Review of a two-helix minibinder against the DnaA ATPase domain from Treponema

The feature that stands out at this site is a tyrosine in an exposed loop, with a phenylalanine and a lysine just before it. The loop belongs to a DnaA ATPase domain-containing protein from Treponema sp.; DnaA proteins are best known for starting chromosome replication in bacteria. The binder is a 64-residue minibinder made of two helices, and both helices reach the tyrosine. All the structures here are models and every effect on binding is a computed estimate, with no experiment yet behind any of it.

Target sequence: MPKSKQKKFRNNKFCKDFTFDSFITCEANKFVVTMPVEIARNPGKFYNPFLIYGESGVGKTYLAQAIGNYICANSKEFKVCYISSHSFNNEFADYTKDEKVDFLKSKYENLDVLILDDLQFLQEDEKFQETLYEILSKLKEKHAQIICTSTTTVSNLSLNLIKFFRDGFCIELLPSPLIENSKNK

Starting design: MSRRERRAMGRAQARVLERMIDQNRALIEQTIERSPPGDPEAIEKIRHHTRMIRLLRRDVAELQ

Backbone model:
Amino acid sequence: MPKSKQKKFRNNKFCKDFTFDSFITCEANKFVVTMPVEIARNPGKFYNPFLIYGESGVGKTYLAQAIGNYICANSKEFKVCYISSHSFNNEFADYTKDEKVDFLKSKYENLDVLILDDLQFLQEDEKFQETLYEILSKLKEKHAQIICTSTTTVSNLSLNLIKFFRDGFCIELLPSPLIENSKNK
Amino acid sequence: MSRRERRAMGRAQARVLERMIDQNRALIEQTIERSPPGDPEAIEKIRHHTRMIRLLRRDVAELQ
Repeated sequence: MPKSKQKKFRNNKFCKDFTFDSFITCEANKFVVTMPVEIARNPGKFYNPFLIYGESGVGKTYLAQAIGNYICANSKEFKVCYISSHSFNNEFADYTKDEKVDFLKSKYENLDVLILDDLQFLQEDEKFQETLYEILSKLKEKHAQIICTSTTTVSNLSLNLIKFFRDGFCIELLPSPLIENSKNK
Repeated sequence: MSRRERRAMGRAQARVLERMIDQNRALIEQTIERSPPGDPEAIEKIRHHTRMIRLLRRDVAELQ
């Protein structure tokens, strides 16, 4: 049986409920979605790579997945992948053990959108970070949109990766007070 | 939320938006530096970032 072709362009790690409409109701961040919406409408074109920065729990993954969900809904042929840094570390280790790192690179370099979550958890191994840099650089050259999230400083990143993100665009998400939950505080 | 807390949140949001404005300006400067004069792709990028700065300034004004 051939095929695959009608392969889904989004892996099953996405939450379909993560949308811009539901994110905007957070009063602390209601104006910061201007850039994410623009990226979702024009992936890879003007703001690449795109880094969402902020404390744990402020909605970084939510916003990154909202961009991905928008793109999947409006561009059926885009290959969109979400992966956490923990999962990417594990996948790199598995491919390295099997001496198949080139296949790993080909898998990721074929994407139109890569969402790599929680950069603070990327392992510090030099060969790992060089391979990731090569993947991200190839994606940028072909105008594939790269979206990443991070909680704090990225001291775990190599100099090349730091420079790679400095050439892109970064937004900060602020903590949201829980107005509905905290009348008695 | 108190009125003071709402104003502090608005100022924090404005600072985030101002950084986005600054990043758009930096992208304009980078485009000018790296492109030959009159390059149509560079002109498109500069127009886009200029439009985004205008939209972000409206957002900042709404916070005040």

In the starting model, Tyr47 of the target meets Asn24 and Leu27 from the binder's first helix and His48 and His49 from its second. The rest of the first helix runs past the target's Ala28, Val32, Met35 and the strand from Phe169 to Glu172. The second helix covers the target's Lys45 and Phe46, then Met35, and ends near Phe31. The site is therefore mostly greasy, with a few charges at its edges: Lys45, Glu38, Asp167 and Glu172. This design is the first baseline.

The first mutant carries Leu27→Met/Gln30→Ala/Leu63→Lys. In the baseline, Leu27 packs against the target's Tyr47, Gln30 makes only marginal contact with Asp167, and Leu63, near the end of the second helix, packs against Phe31. The result is a large predicted loss, and the baseline stands. The model does not place this mutant reliably, so its new contacts cannot be read. One plausible contributor is Lys63, which puts a charge where a nonpolar side chain had met an aromatic ring, but the three substitutions are not separated.

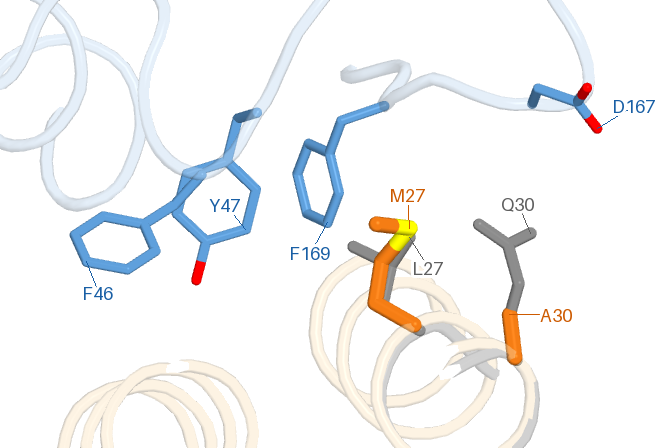
Leu27→Met and Gln30→Ala, with the old side chains in gray, the new ones in orange and the target's Phe46, Tyr47, Asp167 and Phe169 in blue, the variant laid onto the earlier design's pose. Throughout, dashed lines are the polar contacts of just the one model drawn; the text goes by what most predictions agree on, which may be fewer bonds.

The next mutant has one substitution, Gln30→Arg, at the same first-helix position beside the target's Asp167, which the glutamine hardly reaches. Predicted affinity increases, and Arg30 joins the baseline. The arginine now packs on Asp167, forms a salt bridge with it and hydrogen-bonds to its backbone. Opposite charges probably explain the gain. It comes even though Met1 and Met9 of the binder both lose their packing on the target's Pro177.

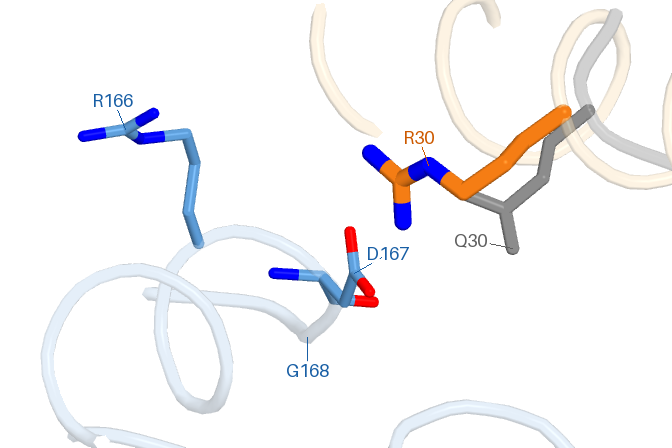
Gln30→Arg beside the target's Arg166, Asp167 and Gly168.

Gln13→Leu/Arg34→Tyr/Leu63→Phe follows. Gln13 sits early in the first helix, where it packs on the target's Ala28 and hydrogen-bonds to the backbone of Glu27 and Ala28. Arg34, at the far end of that helix, forms a salt bridge with Asp167, and Leu63 packs on Phe31. Predicted affinity decreases sharply, so the baseline is unchanged. No dependable pose emerges from which to read new contacts. Leucine's side chain cannot replace the hydrogen bonds of Gln13, which may be part of the cause, though the mutant cannot say how the loss divides among its three substitutions.

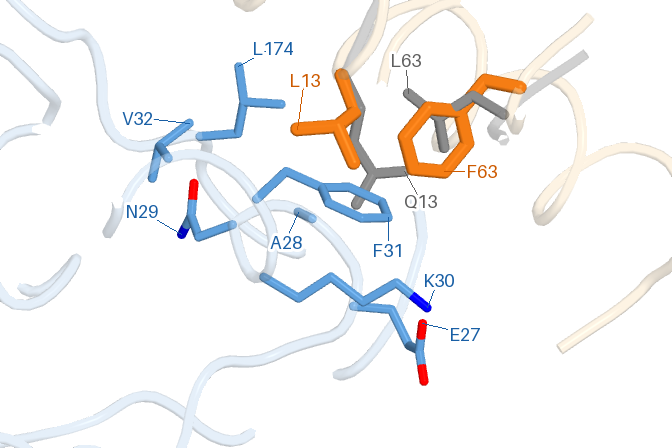
Gln13→Leu and Leu63→Phe near the target's Glu27, Ala28, Asn29, Lys30, Phe31, Val32 and Leu174, the variant laid onto the earlier design's pose.

Glu44→Gln/Leu63→Val tests both ends of the second helix. Glu44 forms a salt bridge with the target's Lys45 and packs on Phe46; Leu63 again covers Phe31. This mutant shows another large predicted loss, and the baseline is kept. Its interface is too uncertain to describe. Glutamine has no charge to offer Lys45, and valine is smaller than leucine against Phe31; either change could hurt, and the pair does not reveal which matters more.

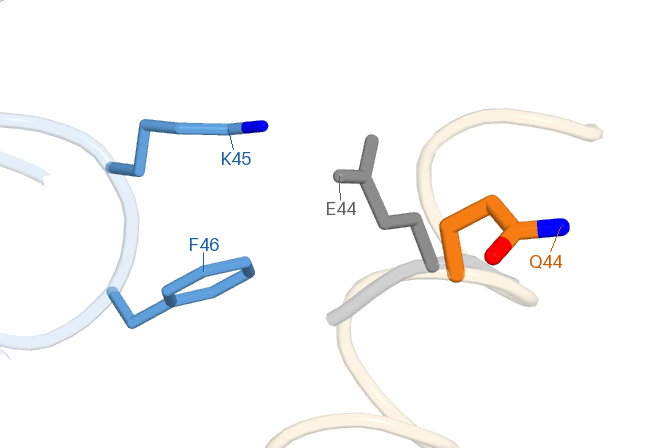
Glu44→Gln beside the target's Lys45 and Phe46, the variant laid onto the earlier design's pose.

Met20→Asn/Met52→Trp changes two methionines in the middle of the interface, one on each helix. Met20 packs on the target's Val32, Met35, Phe169 and Ile171, while Met52 packs on Met35. There is a plain predicted gain, and both substitutions enter the baseline. Asn20 keeps only its packing on Phe169. Trp52 touches Thr34, Met35 and Glu38, while the binder's Leu56 gives up its contact with Met35. The larger tryptophan surface may outweigh what Asn20 loses, but the two substitutions arrive together and the credit stays shared.

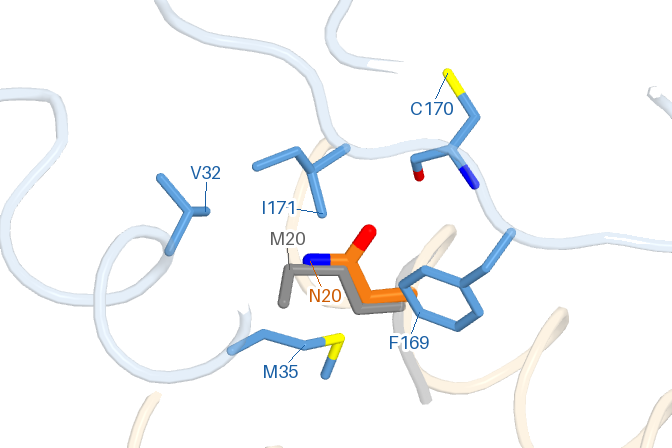
Met20→Asn near the target's Val32, Met35, Phe169, Cys170 and Ile171.

Leu17→Ile/Glu62→Ser touches two residues that meet the target's Phe31. Leu17, on the first helix, packs on both Phe31 and Val32; Glu62, on the second, packs on Phe31. Predicted affinity is essentially unchanged, and the baseline stays as it is. Ile17 still packs on Phe31 but no longer on Val32, and Ser62 only grazes Phe31. The binder's Ala12 picks up packing on the target's Leu174. Isoleucine is as greasy as leucine and close to it in size, which fits the small effect at position 17.

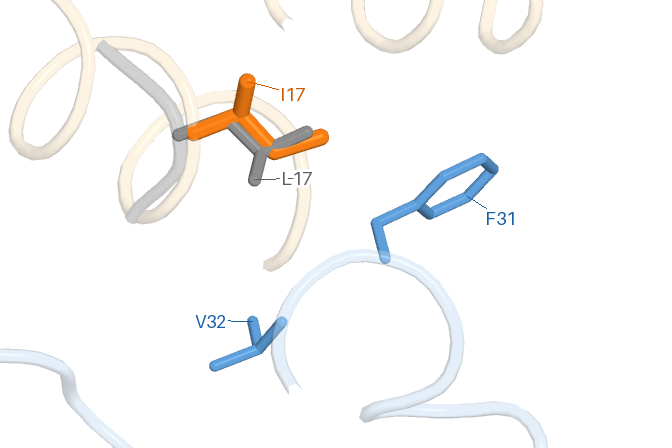
Leu17→Ile beside the target's Phe31 and Val32.

A single substitution, Met9→Gln, comes next. Met9 lies near the start of the first helix and packs on the target's Glu27 and Ala28. The predicted loss is large, and methionine remains in the baseline. The modelled pose is not firm enough to list what Gln9 touches. Since nothing else changes, the loss belongs to this position; a likely reason is that a polar amide is a poor substitute for a nonpolar side chain against Ala28.

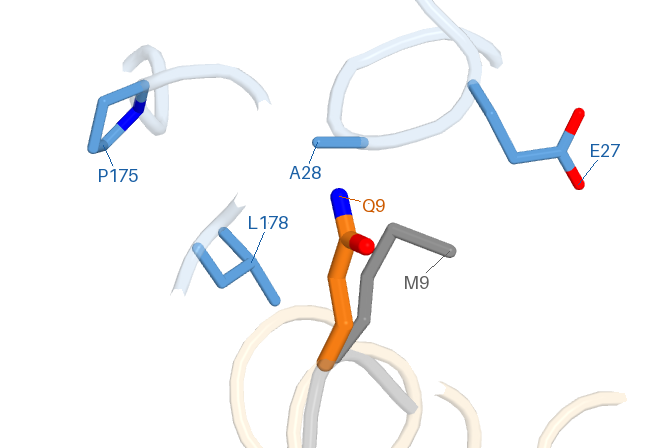
Met9→Gln near the target's Glu27, Ala28, Pro175 and Leu178, the variant laid onto the earlier design's pose.

His48→Ala removes most of a side chain at the center of the second helix. His48 packs on the target's Glu38, Phe46 and Tyr47 and hydrogen-bonds to Tyr47. For all those contacts, predicted affinity holds level, and the baseline keeps its histidine. Ala48 packs only on Phe46. Elsewhere, the binder's Arg51 gains a salt bridge with Glu38 and Trp52 gains packing on Tyr47. These new contacts may make up for the missing ring.

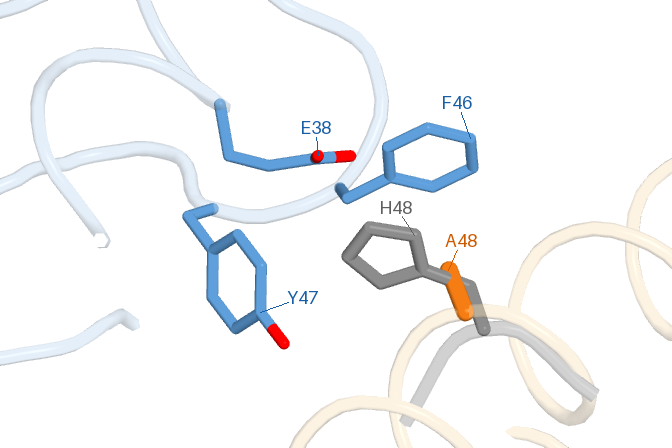
His48→Ala beside the target's Glu38, Phe46 and Tyr47.

Met9→Ile/His48→Tyr/His49→Phe combines those two positions with the neighboring histidine. In the baseline, Met9 packs on Glu27 and Ala28, and His48 makes the contacts just described. His49 packs on Phe46 and Tyr47 and hydrogen-bonds to Tyr47. Predicted affinity decreases by a large margin, leaving the baseline intact. Once more the model offers no trustworthy set of contacts. Phenylalanine cannot supply the side-chain hydrogen bond that His49 makes, and position 9 has already proved sensitive to glutamine, so both are suspects, but no substitution is isolated.

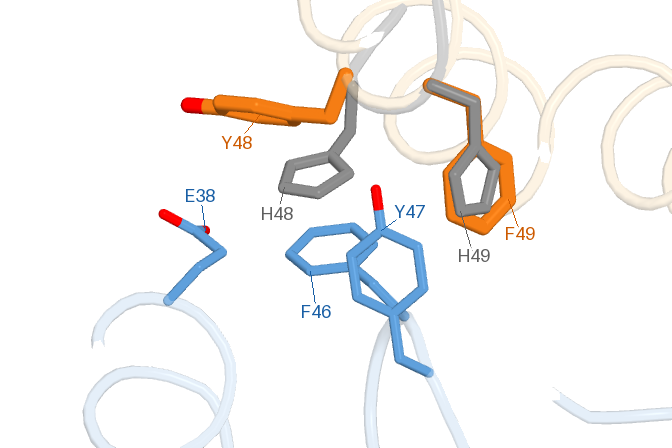
His48→Tyr and His49→Phe beside the target's Glu38, Phe46 and Tyr47, the variant laid onto the earlier design's pose.

Glu62→Asp shortens an acidic side chain near the end of the second helix, where Glu62 packs on the target's Phe31. The computed binding barely moves, and the baseline is retained. Asp62 has no lasting contact with the target. The charge is the same and the side chain is shorter, so the packing by Glu62 appears to contribute little.

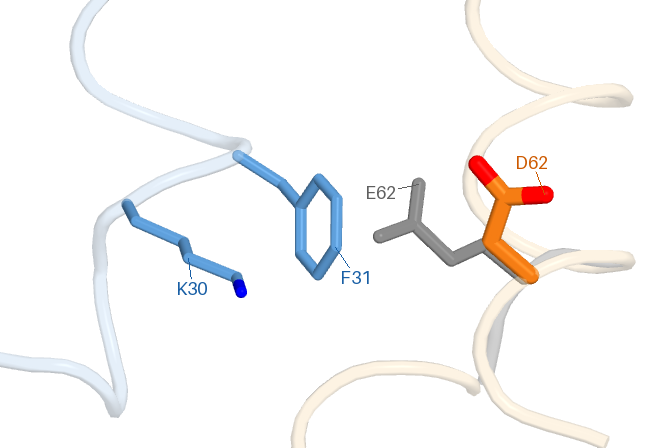
Glu62→Asp near the target's Lys30 and Phe31.

Gln23→Val works on the face of the first helix that meets the target's strand. Gln23 packs on Phe169 and Cys170 and also hydrogen-bonds to the backbone of Cys170. This substitution alone brings a large predicted loss, and the baseline keeps the glutamine. The pose is too unsure for a list of Val23 contacts. Valine's side chain has no group able to hydrogen-bond, so losing the link to Cys170 is the likeliest reason.

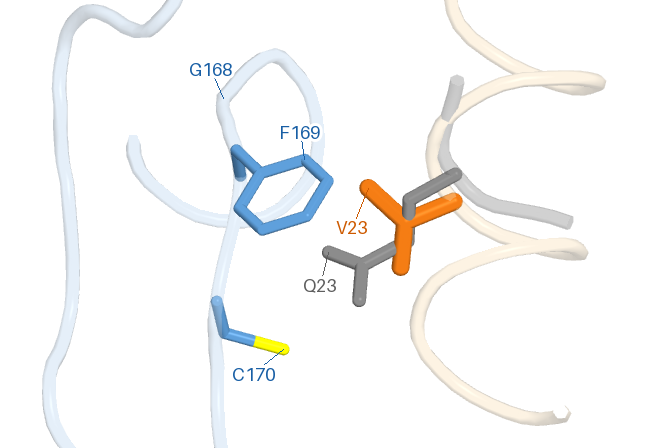
Gln23→Val beside the target's Gly168, Phe169 and Cys170.

Arg34→Leu/Leu56→Met pairs the end of the first helix with the middle of the second. Arg34 forms a salt bridge with the target's Asp167, and Leu56 has only a faint contact with Met35. No real change in predicted affinity appears, and the baseline carries on. Leu34 makes no steady contact with the target, while Met56 now packs on Met35. The lost salt bridge may matter little while Arg30 still holds Asp167, or the new packing may offset it; the mutant cannot distinguish the two.

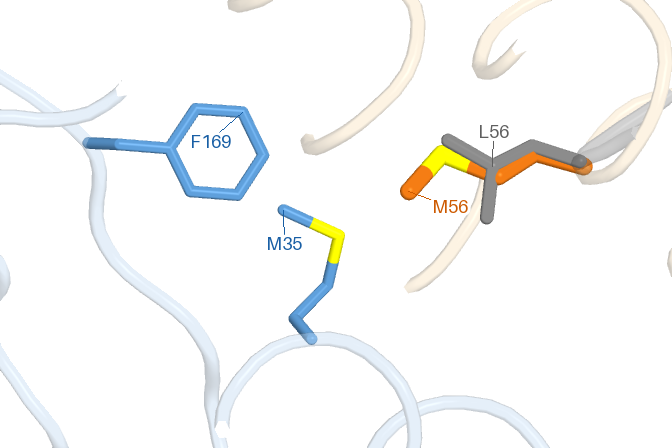
Leu56→Met near the target's Met35 and Phe169.

Glu5→Trp/Arg30→Tyr/Lys45→Ile spans three separate regions. Glu5 has no steady contact with the target. Arg30 packs on Asp167, hydrogen-bonds to its backbone and forms a salt bridge with it, and the binder's Lys45 packs on the target's Phe46. The mutant suffers a large predicted loss, so all three baseline residues stay. What it touches cannot be stated with any assurance. Tyrosine lacks the positive charge that pairs with Asp167, which may account for some of the loss, although the other two substitutions could also contribute.

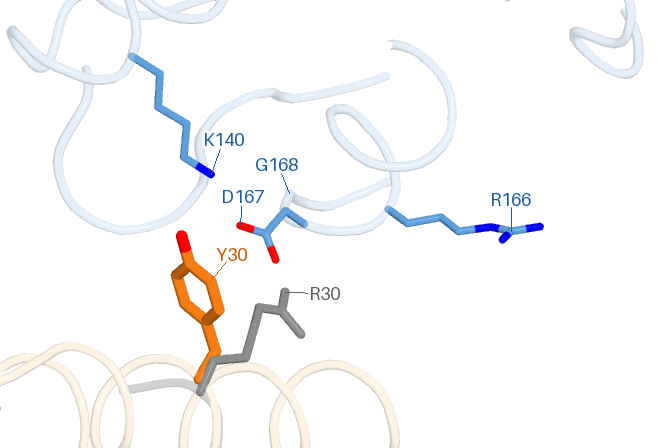
Arg30→Tyr near the target's Lys140, Arg166, Asp167 and Gly168, the variant laid onto the earlier design's pose.

Leu27→Ile returns to the first-helix residue that packs on the target's Tyr47. The prediction is close to neutral, and leucine stays in the baseline. Ile27 keeps the packing on Tyr47. Asn24 loses its own packing there, while His49 gains a hydrogen bond to the backbone of Phe46. One branched nonpolar side chain replaces another of the same size, which fits the near-even result.

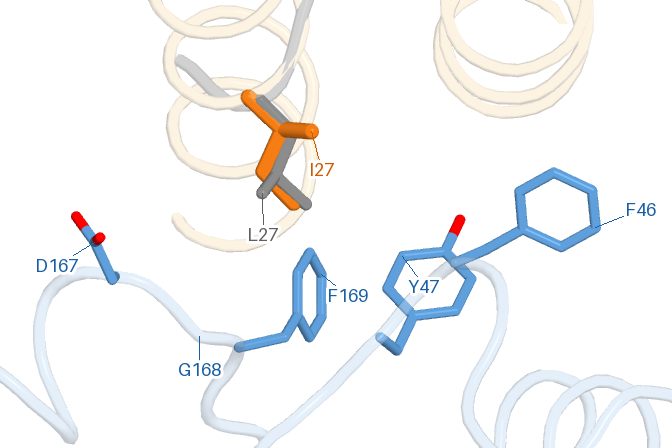
Leu27→Ile near the target's Phe46, Tyr47, Asp167, Gly168 and Phe169.

Trp52→Met/Asp59→Phe/Glu62→Ser changes three residues along the second helix. Trp52 packs on the target's Thr34, Met35 and Glu38, while Asp59 and Glu62 both pack on Phe31. Predicted affinity increases plainly, and all three substitutions enter the baseline. Met52 keeps Thr34 and Met35 but drops Glu38, Phe59 packs on Phe31, and Ser62 hardly meets it. On the first helix, Ala12 gains packing on Leu174, Asn20 on Met35 and Asn24 on Phe169, whereas His49 loses its hydrogen bond to Tyr47. An aromatic ring suits Phe31 better than a charged aspartate does, so Phe59 is a reasonable candidate for the gain, but the return to methionine at position 52 is not separated from it.

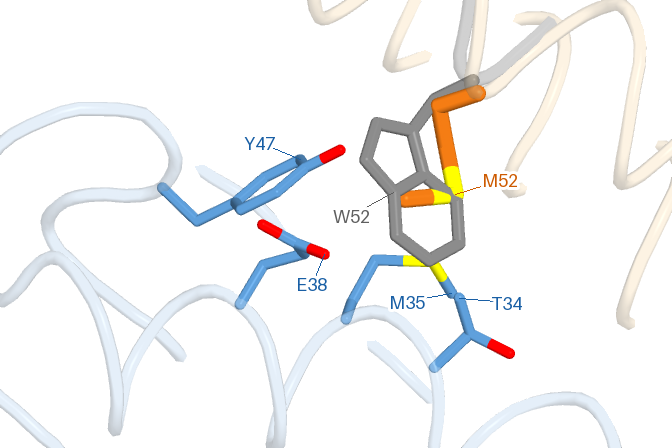
Trp52→Met near the target's Thr34, Met35, Glu38 and Tyr47.

That mutant is the best design overall, with a large predicted gain over the starting one. It differs from the start by Met20→Asn, Gln30→Arg, Asp59→Phe and Glu62→Ser; position 52 is methionine again.

Best design: MSRRERRAMGRAQARVLERNIDQNRALIERTIERSPPGDPEAIEKIRHHTRMIRLLRRFVASLQ

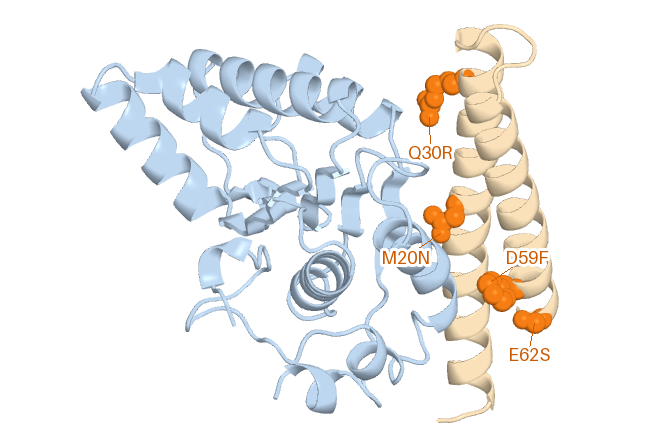
The whole final complex, with the target in pale blue, the binder in pale orange and the side chains that differ from the start as orange spheres.

For the next design against this target, the predictions favor protecting the first helix before anything else. Position 9 wants a nonpolar side chain against the target's Glu27 and Ala28: methionine serves, and glutamine alone is costly. Whether isoleucine would do is unresolved. Position 23 wants a glutamine, or at least a side chain that can hydrogen-bond to the backbone of Cys170, and valine should be avoided. Gln13 makes similar backbone hydrogen bonds to Glu27 and Ala28 and is best kept, though its loss was only modelled alongside others.

Beside the target's Asp167, position 30 favors a positive charge, and arginine there is the clearest single improvement. Arg34 reaches the same aspartate but looks less critical, since leucine there is tolerated when Met56 is also present. Near Tyr47, position 27 accepts leucine or isoleucine, and position 48 accepts even alanine. His49 has not been varied alone, so keeping it is simply the cautious choice.

On the second helix, Glu44 suits the positive charge of the target's Lys45, and losing that charge is a risk, though not an isolated one. Position 52 works with either methionine or tryptophan against Met35. At the Phe31 end, position 17 tolerates leucine or isoleucine, and a phenylalanine at position 59 looks promising. Leucine is the safe choice at position 63, because lysine, phenylalanine and valine all appear there only in mutants with large predicted losses, always with other substitutions. Position 62 carries little of the interface and is a sensible place to make changes needed for other reasons.